The target, an archaeal protein adenylyltransferase: MKTKSEVLKILETDFQFLRENFHVDKIGLFGSYARQEQSEKSDLDLLINFETTPDFIQLVELEGYLSDLLDIKVEILTSGGIKDRVRPNIMKDMEFVKVKSK

The starting nanobody: QVQLQESGGGLVQAGGSLRLSCAASGSISSIAIMGWYRQAPGKQRELVAVIHRRAERYADSVKGRFTISRDNAKNTVYLQMDSLRPEDTAVYYCNAKDTGESGNNYWGQGTQVTVSS

The two are predicted to dock like this:
Amino acid sequence: MKTKSEVLKILETDFQFLRENFHVDKIGLFGSYARQEQSEKSDLDLLINFETTPDFIQLVELEGYLSDLLDIKVEILTSGGIKDRVRPNIMKDMEFVKVKSK
Amino acid sequence: QVQLQESGGGLVQAGGSLRLSCAASGSISSIAIMGWYRQAPGKQRELVAVIHRRAERYADSVKGRFTISRDNAKNTVYLQMDSLRPEDTAVYYCNAKDTGESGNNYWGQGTQVTVSS
């Protein structure tokens, strides 16, 4: 079971590949992993902003790729997919992946 | 060079369940995404569910009622359909996508699902 810090570091290291191949602009970690309350059965919750709005197929491709990369089932939420009433709870725990200059 | 064979369709009463199967054969090593689409009479084919590795996504109309799963040892994808409604009546098609350079889509012949009220 990976820690919050391990997840963030892996995503940071892979960020340029994600930008170039999946058009990722920004990644935030929320949910149980962000609160360090995860169990072995916990999904990894990621909020991902894209340069262009992805379709269903693009999202499932990225989820599959990230799940293998992290060895955790990944669930992606897009910014447009956040309902107003749940947004404060999601943003409260949010920790963003640091983007390195390349 | 990929063949898809669906099975499990049929007639069922509303509220009932069906399990669809799709066996893949041929040059399947580059197949990454598999899924189910459906087409009702007079309507366009619509996505129902897709699976890629451990990731799954569902159309809103079936979320919570349908479950997609994959058995890699058998190269088979399943669609468990629970709480069926007359609106689910359609021909269901298995789809496989090659994520290689070709980008090919492969389709099965379809299996009829009919939900009586």
């Amino acid at each position: 079971m990976k820690t919050k810090s391990e997840v963030l570091k892996i995503l940071e290291t892979d960020f340029q590949f994600l930008r170039e191949n999946f058009h990722v602009d920004k990644i935030g970690l929320f949910g149980s992993y962000a609160r360090q309350e995860q169990s072995e059965k916990s999904d990894l919750d990621l909020l991902i902003n894209f340069e262009t709005t992805p379709d269903f197929i693009q999202l499932v491709e990225l989820e599959g790729y990230l799940s293998d990369l992290l060895d955790i089932k990944v669930e992606i939420l897009t910014s447009g997919g956040i309902k107003d009433r749940v947004r404060p709870n999601i943003m409260k725990d949010m920790e963003f992946v640091k983007v390195k200059s390349k | 060079q990929v063949q898809l064979q669906e099975s499990g369709g049929g007639l069922v009463q509303a509220g009932g369940s069906l399990r669809l199967s799709c066996a893949a054969s041929g040059s399947i090593s580059s197949i990454a995404i598999m899924g189910w689409y459906r087409q009702a009479p007079g309507k366009q084919r619509e996505l129902v569910a897709v699976i890629h590795r451990r990731a799954e996504r569902y159309a809103d109309s079936v979320k919570g009622r349908f479950t997609i799963s994959r058995d890699n040892a058998k190269n088979t994808v399943y669609l468990q359909m629970d709480s069926l409604r007359p609106e689910d009546t359609a021909v269901y098609y298995c789809n496989a996508k090659d994520t290689g350079e070709s980008g090919n889509n492969y389709w099965g012949q379809g299996t009829q699902v009919t939900v009586s009220s």

The site lay mainly along the target's helix from F56 to D68, hydrophobic at one end (F56, I57, L59, V60) and acidic further along (E61, E63, D68, then D71 in the following loop). The nanobody met it mostly with CDR2, along with I33 of CDR1, framework L47 and K97 of CDR3. Numbering is sequential along each chain, not an antibody scheme. Every structure and binding effect here was computed, and none was measured.

The first mutant, G100A, seemingly had the same predicted affinity as the starting nanobody, our initial working design. Neither glycine nor alanine at this CDR3 position held a steady contact with the target, so the extra methyl had nothing to rest on. It was not kept.

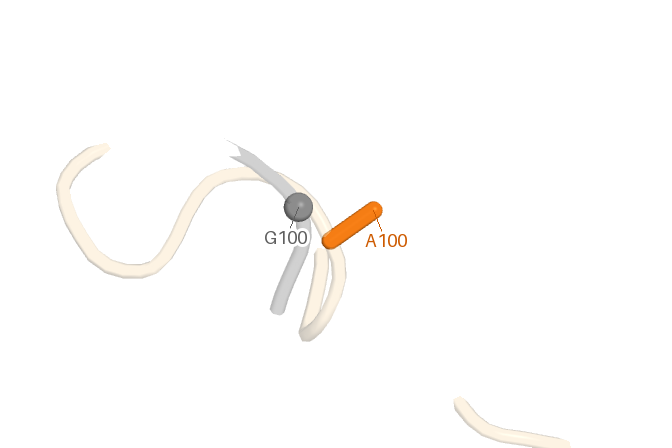
G100A, with no target residue near enough to draw; in the close-ups the old side chain is gray, the new one orange and target residues blue. The close-ups each come from a single predicted structure, whose polar contacts are dashed; only those that persist from model to model count as bonds in the text.

With R54E, predicted affinity sank far below that of the working design. In CDR2, R54 had formed salt bridges with the target's D68 and D71, lain against S67 and hydrogen-bonded to its backbone. The mutant could not be placed reliably on the target, plausibly because a carboxylate would now face two others.

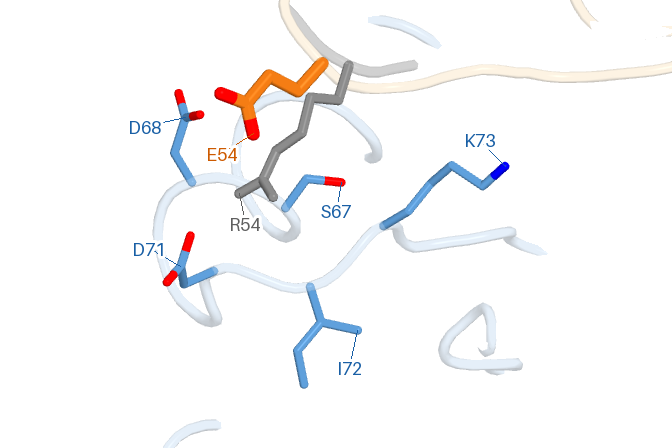
R54E beside the target's S67, D68 and D71.

Introducing R54K and A55I together gave a steep decline in modelled binding, with no dependable pose. Lysine keeps the charge but lacks the broad guanidinium that had spanned the target's two aspartates. Isoleucine added branched bulk where the binder's A55 had sat against the target's E63. Either could have been responsible.

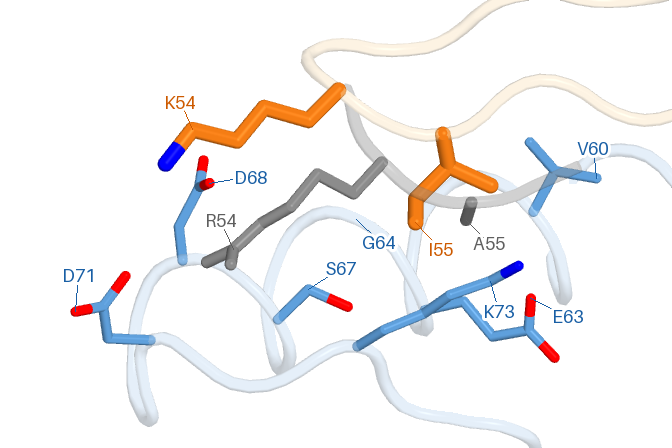
R54K and A55I with the target's E63, S67, D68 and D71.

Once R54G was made, the binder was expected to grip far more loosely than the working design. Again no convincing complex emerged. Glycine brings no opposing charge, so losing the arginine's salt bridges and packing, perhaps along with a floppier loop, appeared to be enough.

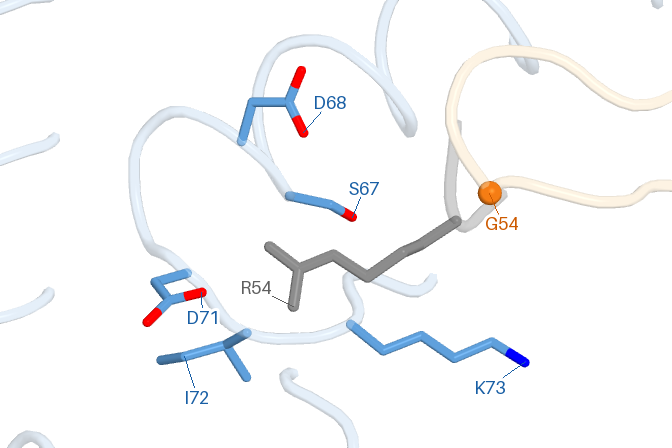
R54G near the target's S67, D68 and D71.

My read on E56M with K97Y was a large predicted loss in affinity. The binder's E56 had only grazed the target's V60, E63 and K73, while K97 had rested on the target's I57. A rigid ring may fit there less easily than a flexible lysine, but with two substitutions and no settled pose, the cause stayed open.

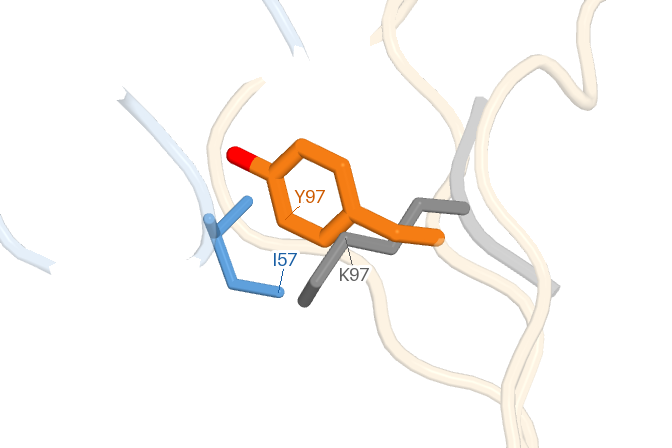
K97Y next to the target's I57.

R53Q, A55L, R57K and A59P in one mutant made a likely poorer binder, by prediction, with an uncertain placement. The binder's R53 had paired with the target's D68, a salt bridge glutamine cannot make. R57 had lain across the target's F56, L59 and V60, paired with E63 and hydrogen-bonded to the backbone of I76, a lot for lysine to reproduce. Leucine enlarged the binder's A55 beside the helix, and A59 had merely brushed the target's F56. The four effects could not be separated.

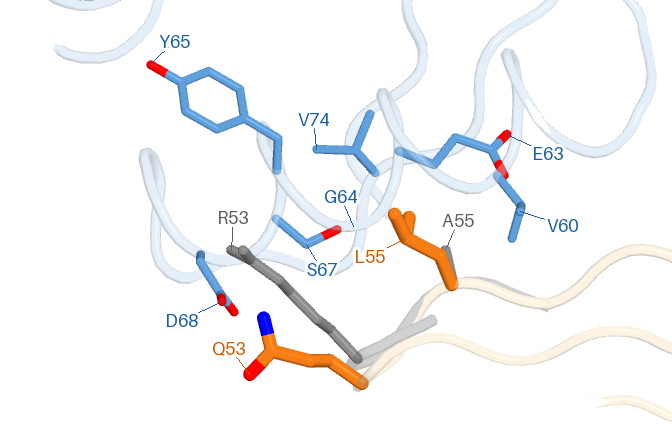
R53Q and A55L laid onto the earlier design's pose, with the target's E63, G64 and D68.

The V50L, R53N mutant's computed affinity appeared much lower than the working design's, and it found no reliable pose. The binder's V50 had nestled against the target's I57 and V60, where leucine might be too long. Asparagine, short and neutral, could not replace R53's salt bridge to the target's D68.

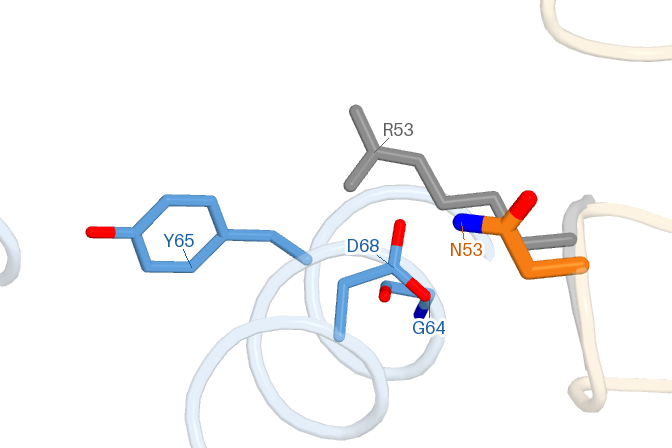
R53N laid onto the earlier design's pose, near the target's G64, Y65 and D68.

For R54H with E56S, predicted affinity fell below the working design's. This mutant kept a pose, in which H54 made no steady contact, giving up the arginine's hold on the target's S67, D68 and D71. The binder's S56 skimmed the target's V60 and E63 much as glutamate had. The lost salt bridges seemed the likelier cause.

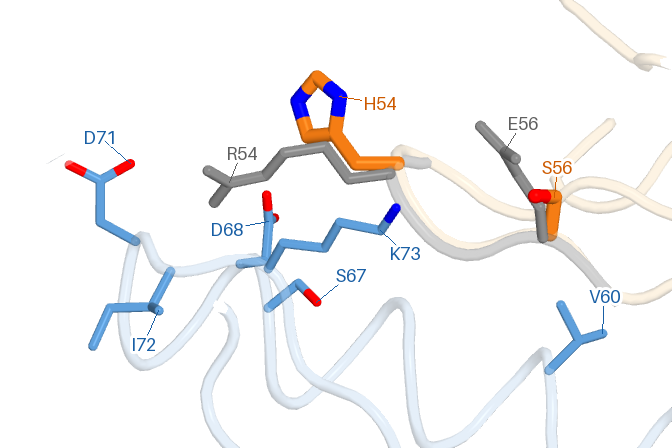
R54H and E56S with the target's V60, S67, D68, D71 and K73.

Introducing Y58T brought no real shift in modelled binding. Tyrosine and threonine at this CDR2 position both only grazed the target's F56, suggesting that the binder's ring contributed little. The working design stayed as it was.

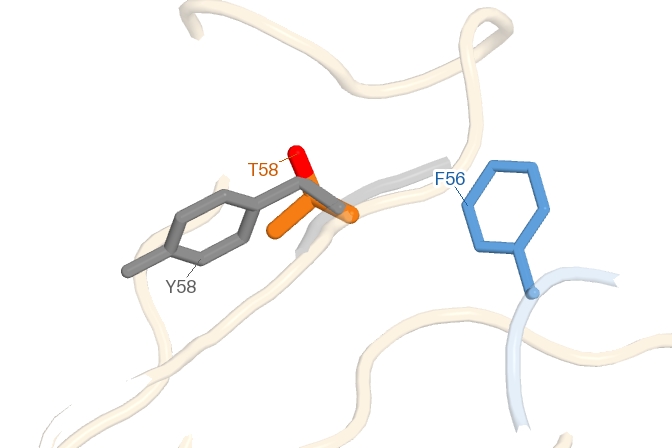
Y58T beside the target's F56.

With Y58F, the binder was expected to hold on about as tightly as the working design. The glancing contact with the target's F56 persisted, so the hydroxyl looked dispensable too. This substitution was also left behind.

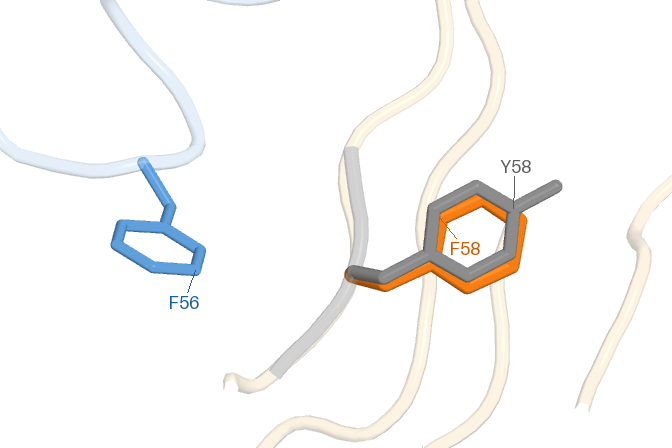
Y58F beside the target's F56.

I read R54F with R57Y as a heavy loss in predicted affinity. Aromatic rings offer packing surface but no positive charge, so the salt bridges to the target's E63, D68 and D71 were all forfeited. No trustworthy pose remained.

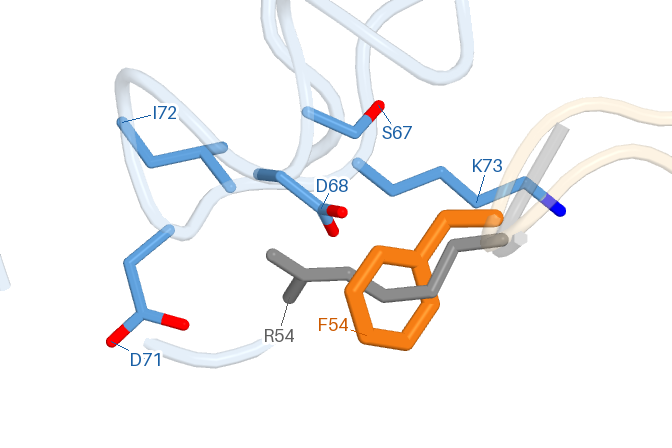
R54F laid onto the earlier design's pose, with the target's S67, D68 and D71.

R57Q alone gave what was predicted to be a much poorer binder, without a clear pose. Arginine had suited this mixed patch, its aliphatic stem able to cover the target's F56, L59 and V60 while its charged tip reached E63 and the backbone of I76. Glutamine can hydrogen-bond, but was presumably too short, and lacked the charge.

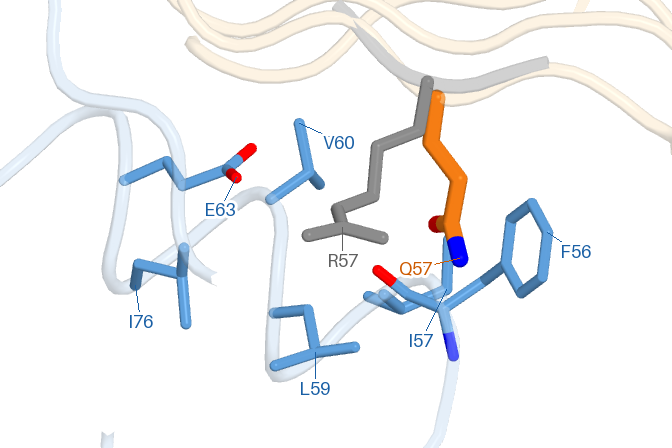
R57Q laid onto the earlier design's pose, among the target's F56, L59, V60, E63 and I76.

The T99G mutant seemingly had a higher predicted affinity than the working design, and took its place. Neither residue at this CDR3 position touched the target steadily, so the contacts did not explain the gain. Glycine may have let the loop adopt a more suitable shape.

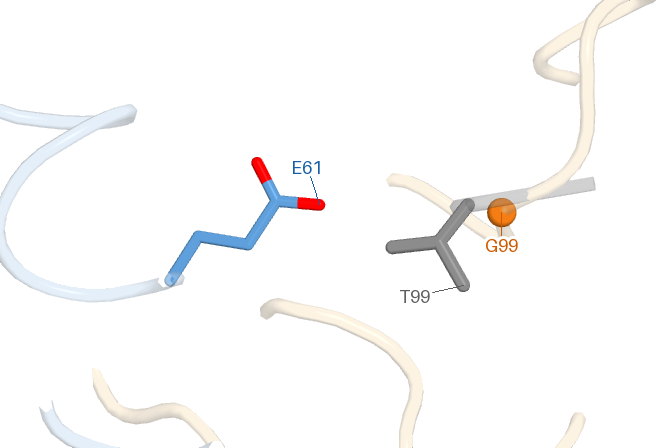
T99G near the target's E61.

With I33R, R54P, R57I and Y58W, computed affinity dropped far below the new working design's, and the pose became unreliable. The binder's I33 had leaned on the target's E61, and Y58 had hardly engaged. Whatever an arginine might offer E61, the mutant had lost R54 and R57, each costly to replace on its own, which could account for the result.

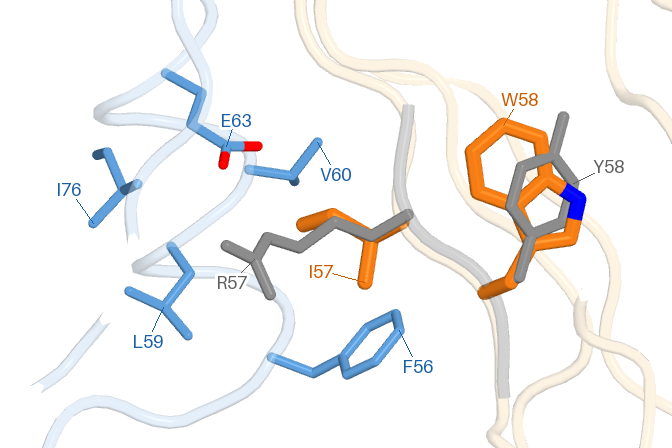
R57I and Y58W laid onto the earlier design's pose, with the target's F56, L59, V60, E63 and I76.

Introducing G100A and E101Y together improved modelled binding, and both were carried forward. Neither CDR3 position had made steady contact before. Now A100 sat against the target's I57, Q58 and E61, with a backbone hydrogen bond to E61, and Y101 lay against the target's H23 and Q58. The binder's I33 also picked up the target's I57. Trading a carboxylate for a ring plausibly helped the loop settle on this acidic helix. G100A had done nothing alone, but that was before T99G, so the credit could not be assigned to the tyrosine alone.

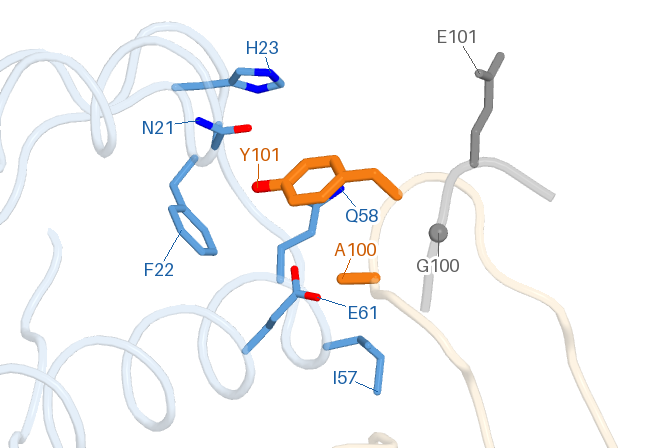
E101Y and G100A, with the old binder laid onto the new pose, near the target's H23, I57, Q58 and E61.

Once H52F, E56T, A59P and D98G were made, the binder was expected to grip more tightly still, and this mutant became the working design. F52 covered the same target residues as histidine had, V60, E61 and G64, but with a more hydrophobic ring that may suit the flat surface a helical glycine leaves. P59 now packed against the target's F56, where alanine had made no steady contact. The binder's T56 remained peripheral and G98 had no steady partner, though together they removed two negative charges near an acidic target. No single substitution could be credited.

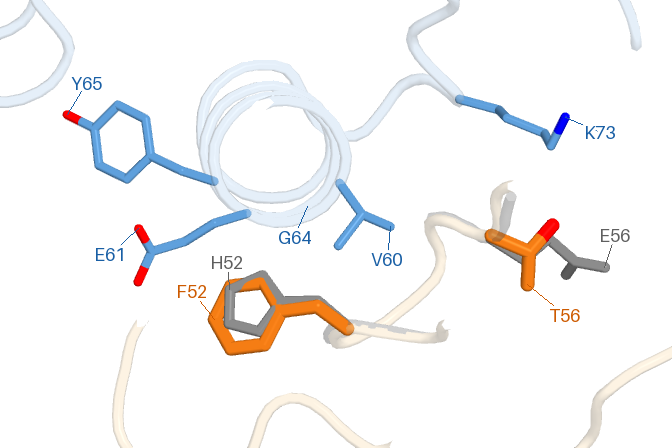
H52F and E56T with the target's V60, E61, G64 and K73.

My read on A55G was a large drop in predicted affinity, with no dependable pose. Only a methyl was removed, but A55 had been in contact with the target's E63. Glycine may also have loosened the CDR2 turn that presents R54 and R57.

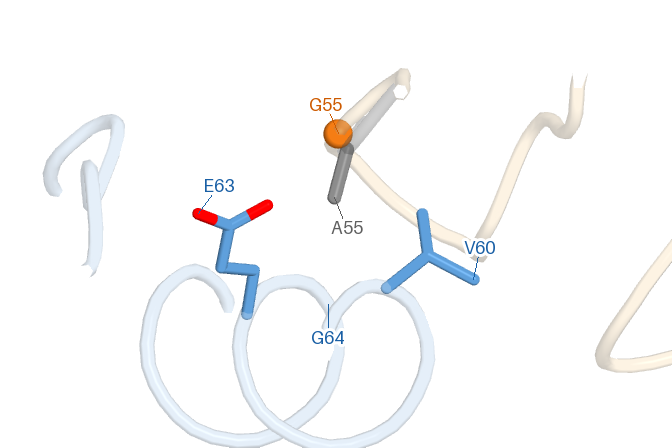
A55G laid onto the earlier design's pose, with the target's V60, E63 and G64.

R54Y made a binder predicted to be far poorer than the working design, with no convincing placement. Tyrosine's hydroxyl was apparently no substitute for the charge that paired with the target's D68 and D71, even with CDR3 now making more contact.

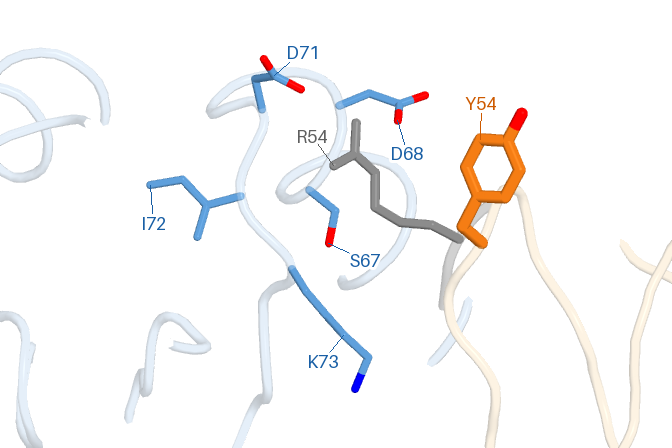
R54Y laid onto the earlier design's pose, beside the target's S67, D68 and D71.

The mutant combining F52T, A55G, A100G and Y101D appeared much lower in computed affinity, and its pose could not be trusted. It removed the ring over the target's V60 and G64, the methyls facing E63 and I57, and the tyrosine against H23 and Q58, while returning an acid to CDR3. A55G had been very costly alone, so the other three could not be judged.

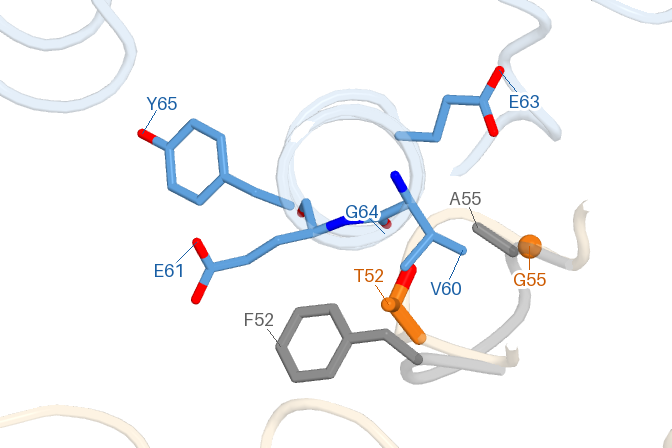
F52T and A55G laid onto the earlier design's pose, with the target's V60, E61, E63 and G64.

The best design overall carried H52F, E56T, A59P, D98G, T99G, G100A and E101Y. It was predicted to bind far better than the starting nanobody, with a confidently modelled interface.

Its sequence: QVQLQESGGGLVQAGGSLRLSCAASGSISSIAIMGWYRQAPGKQRELVAVIFRRATRYPDSVKGRFTISRDNAKNTVYLQMDSLRPEDTAVYYCNAKGGAYSGNNYWGQGTQVTVSS

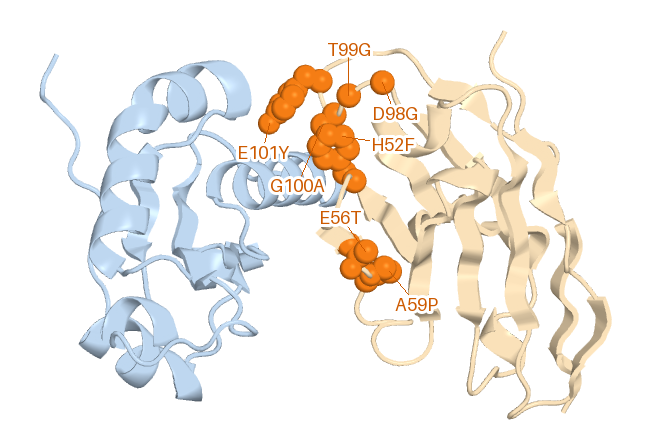
The final complex, with the target pale blue, the binder pale orange and the side chains that differ from the start as orange spheres.

Against this target, the predictions favored arginine at binder position 54, bridging the target's D68 and D71, and at 57, crossing the target's hydrophobic patch to E63 and the I76 backbone. Alanine was preferred at 55 between them. R53, paired with the target's D68, also looked worth keeping, though it was never changed alone. Around this core, the favored design covered the target's F56, I57, V60 and G64 with nonpolar side chains: I33, L47, V50, F52 and P59. Its CDR3 had glycines at 98 and 99, then a small residue at 100 and an aromatic at 101 that extended the interface to the target's Q58 and H23. Apart from G99, these gains came only in combinations. Binder position 58 tolerated both threonine and phenylalanine. The things to avoid were replacing the CDR2 arginines, for which even lysine appeared only in poorer mutants, putting glycine or probably anything bulky at 55, and pointing acidic side chains at the target's carboxylates.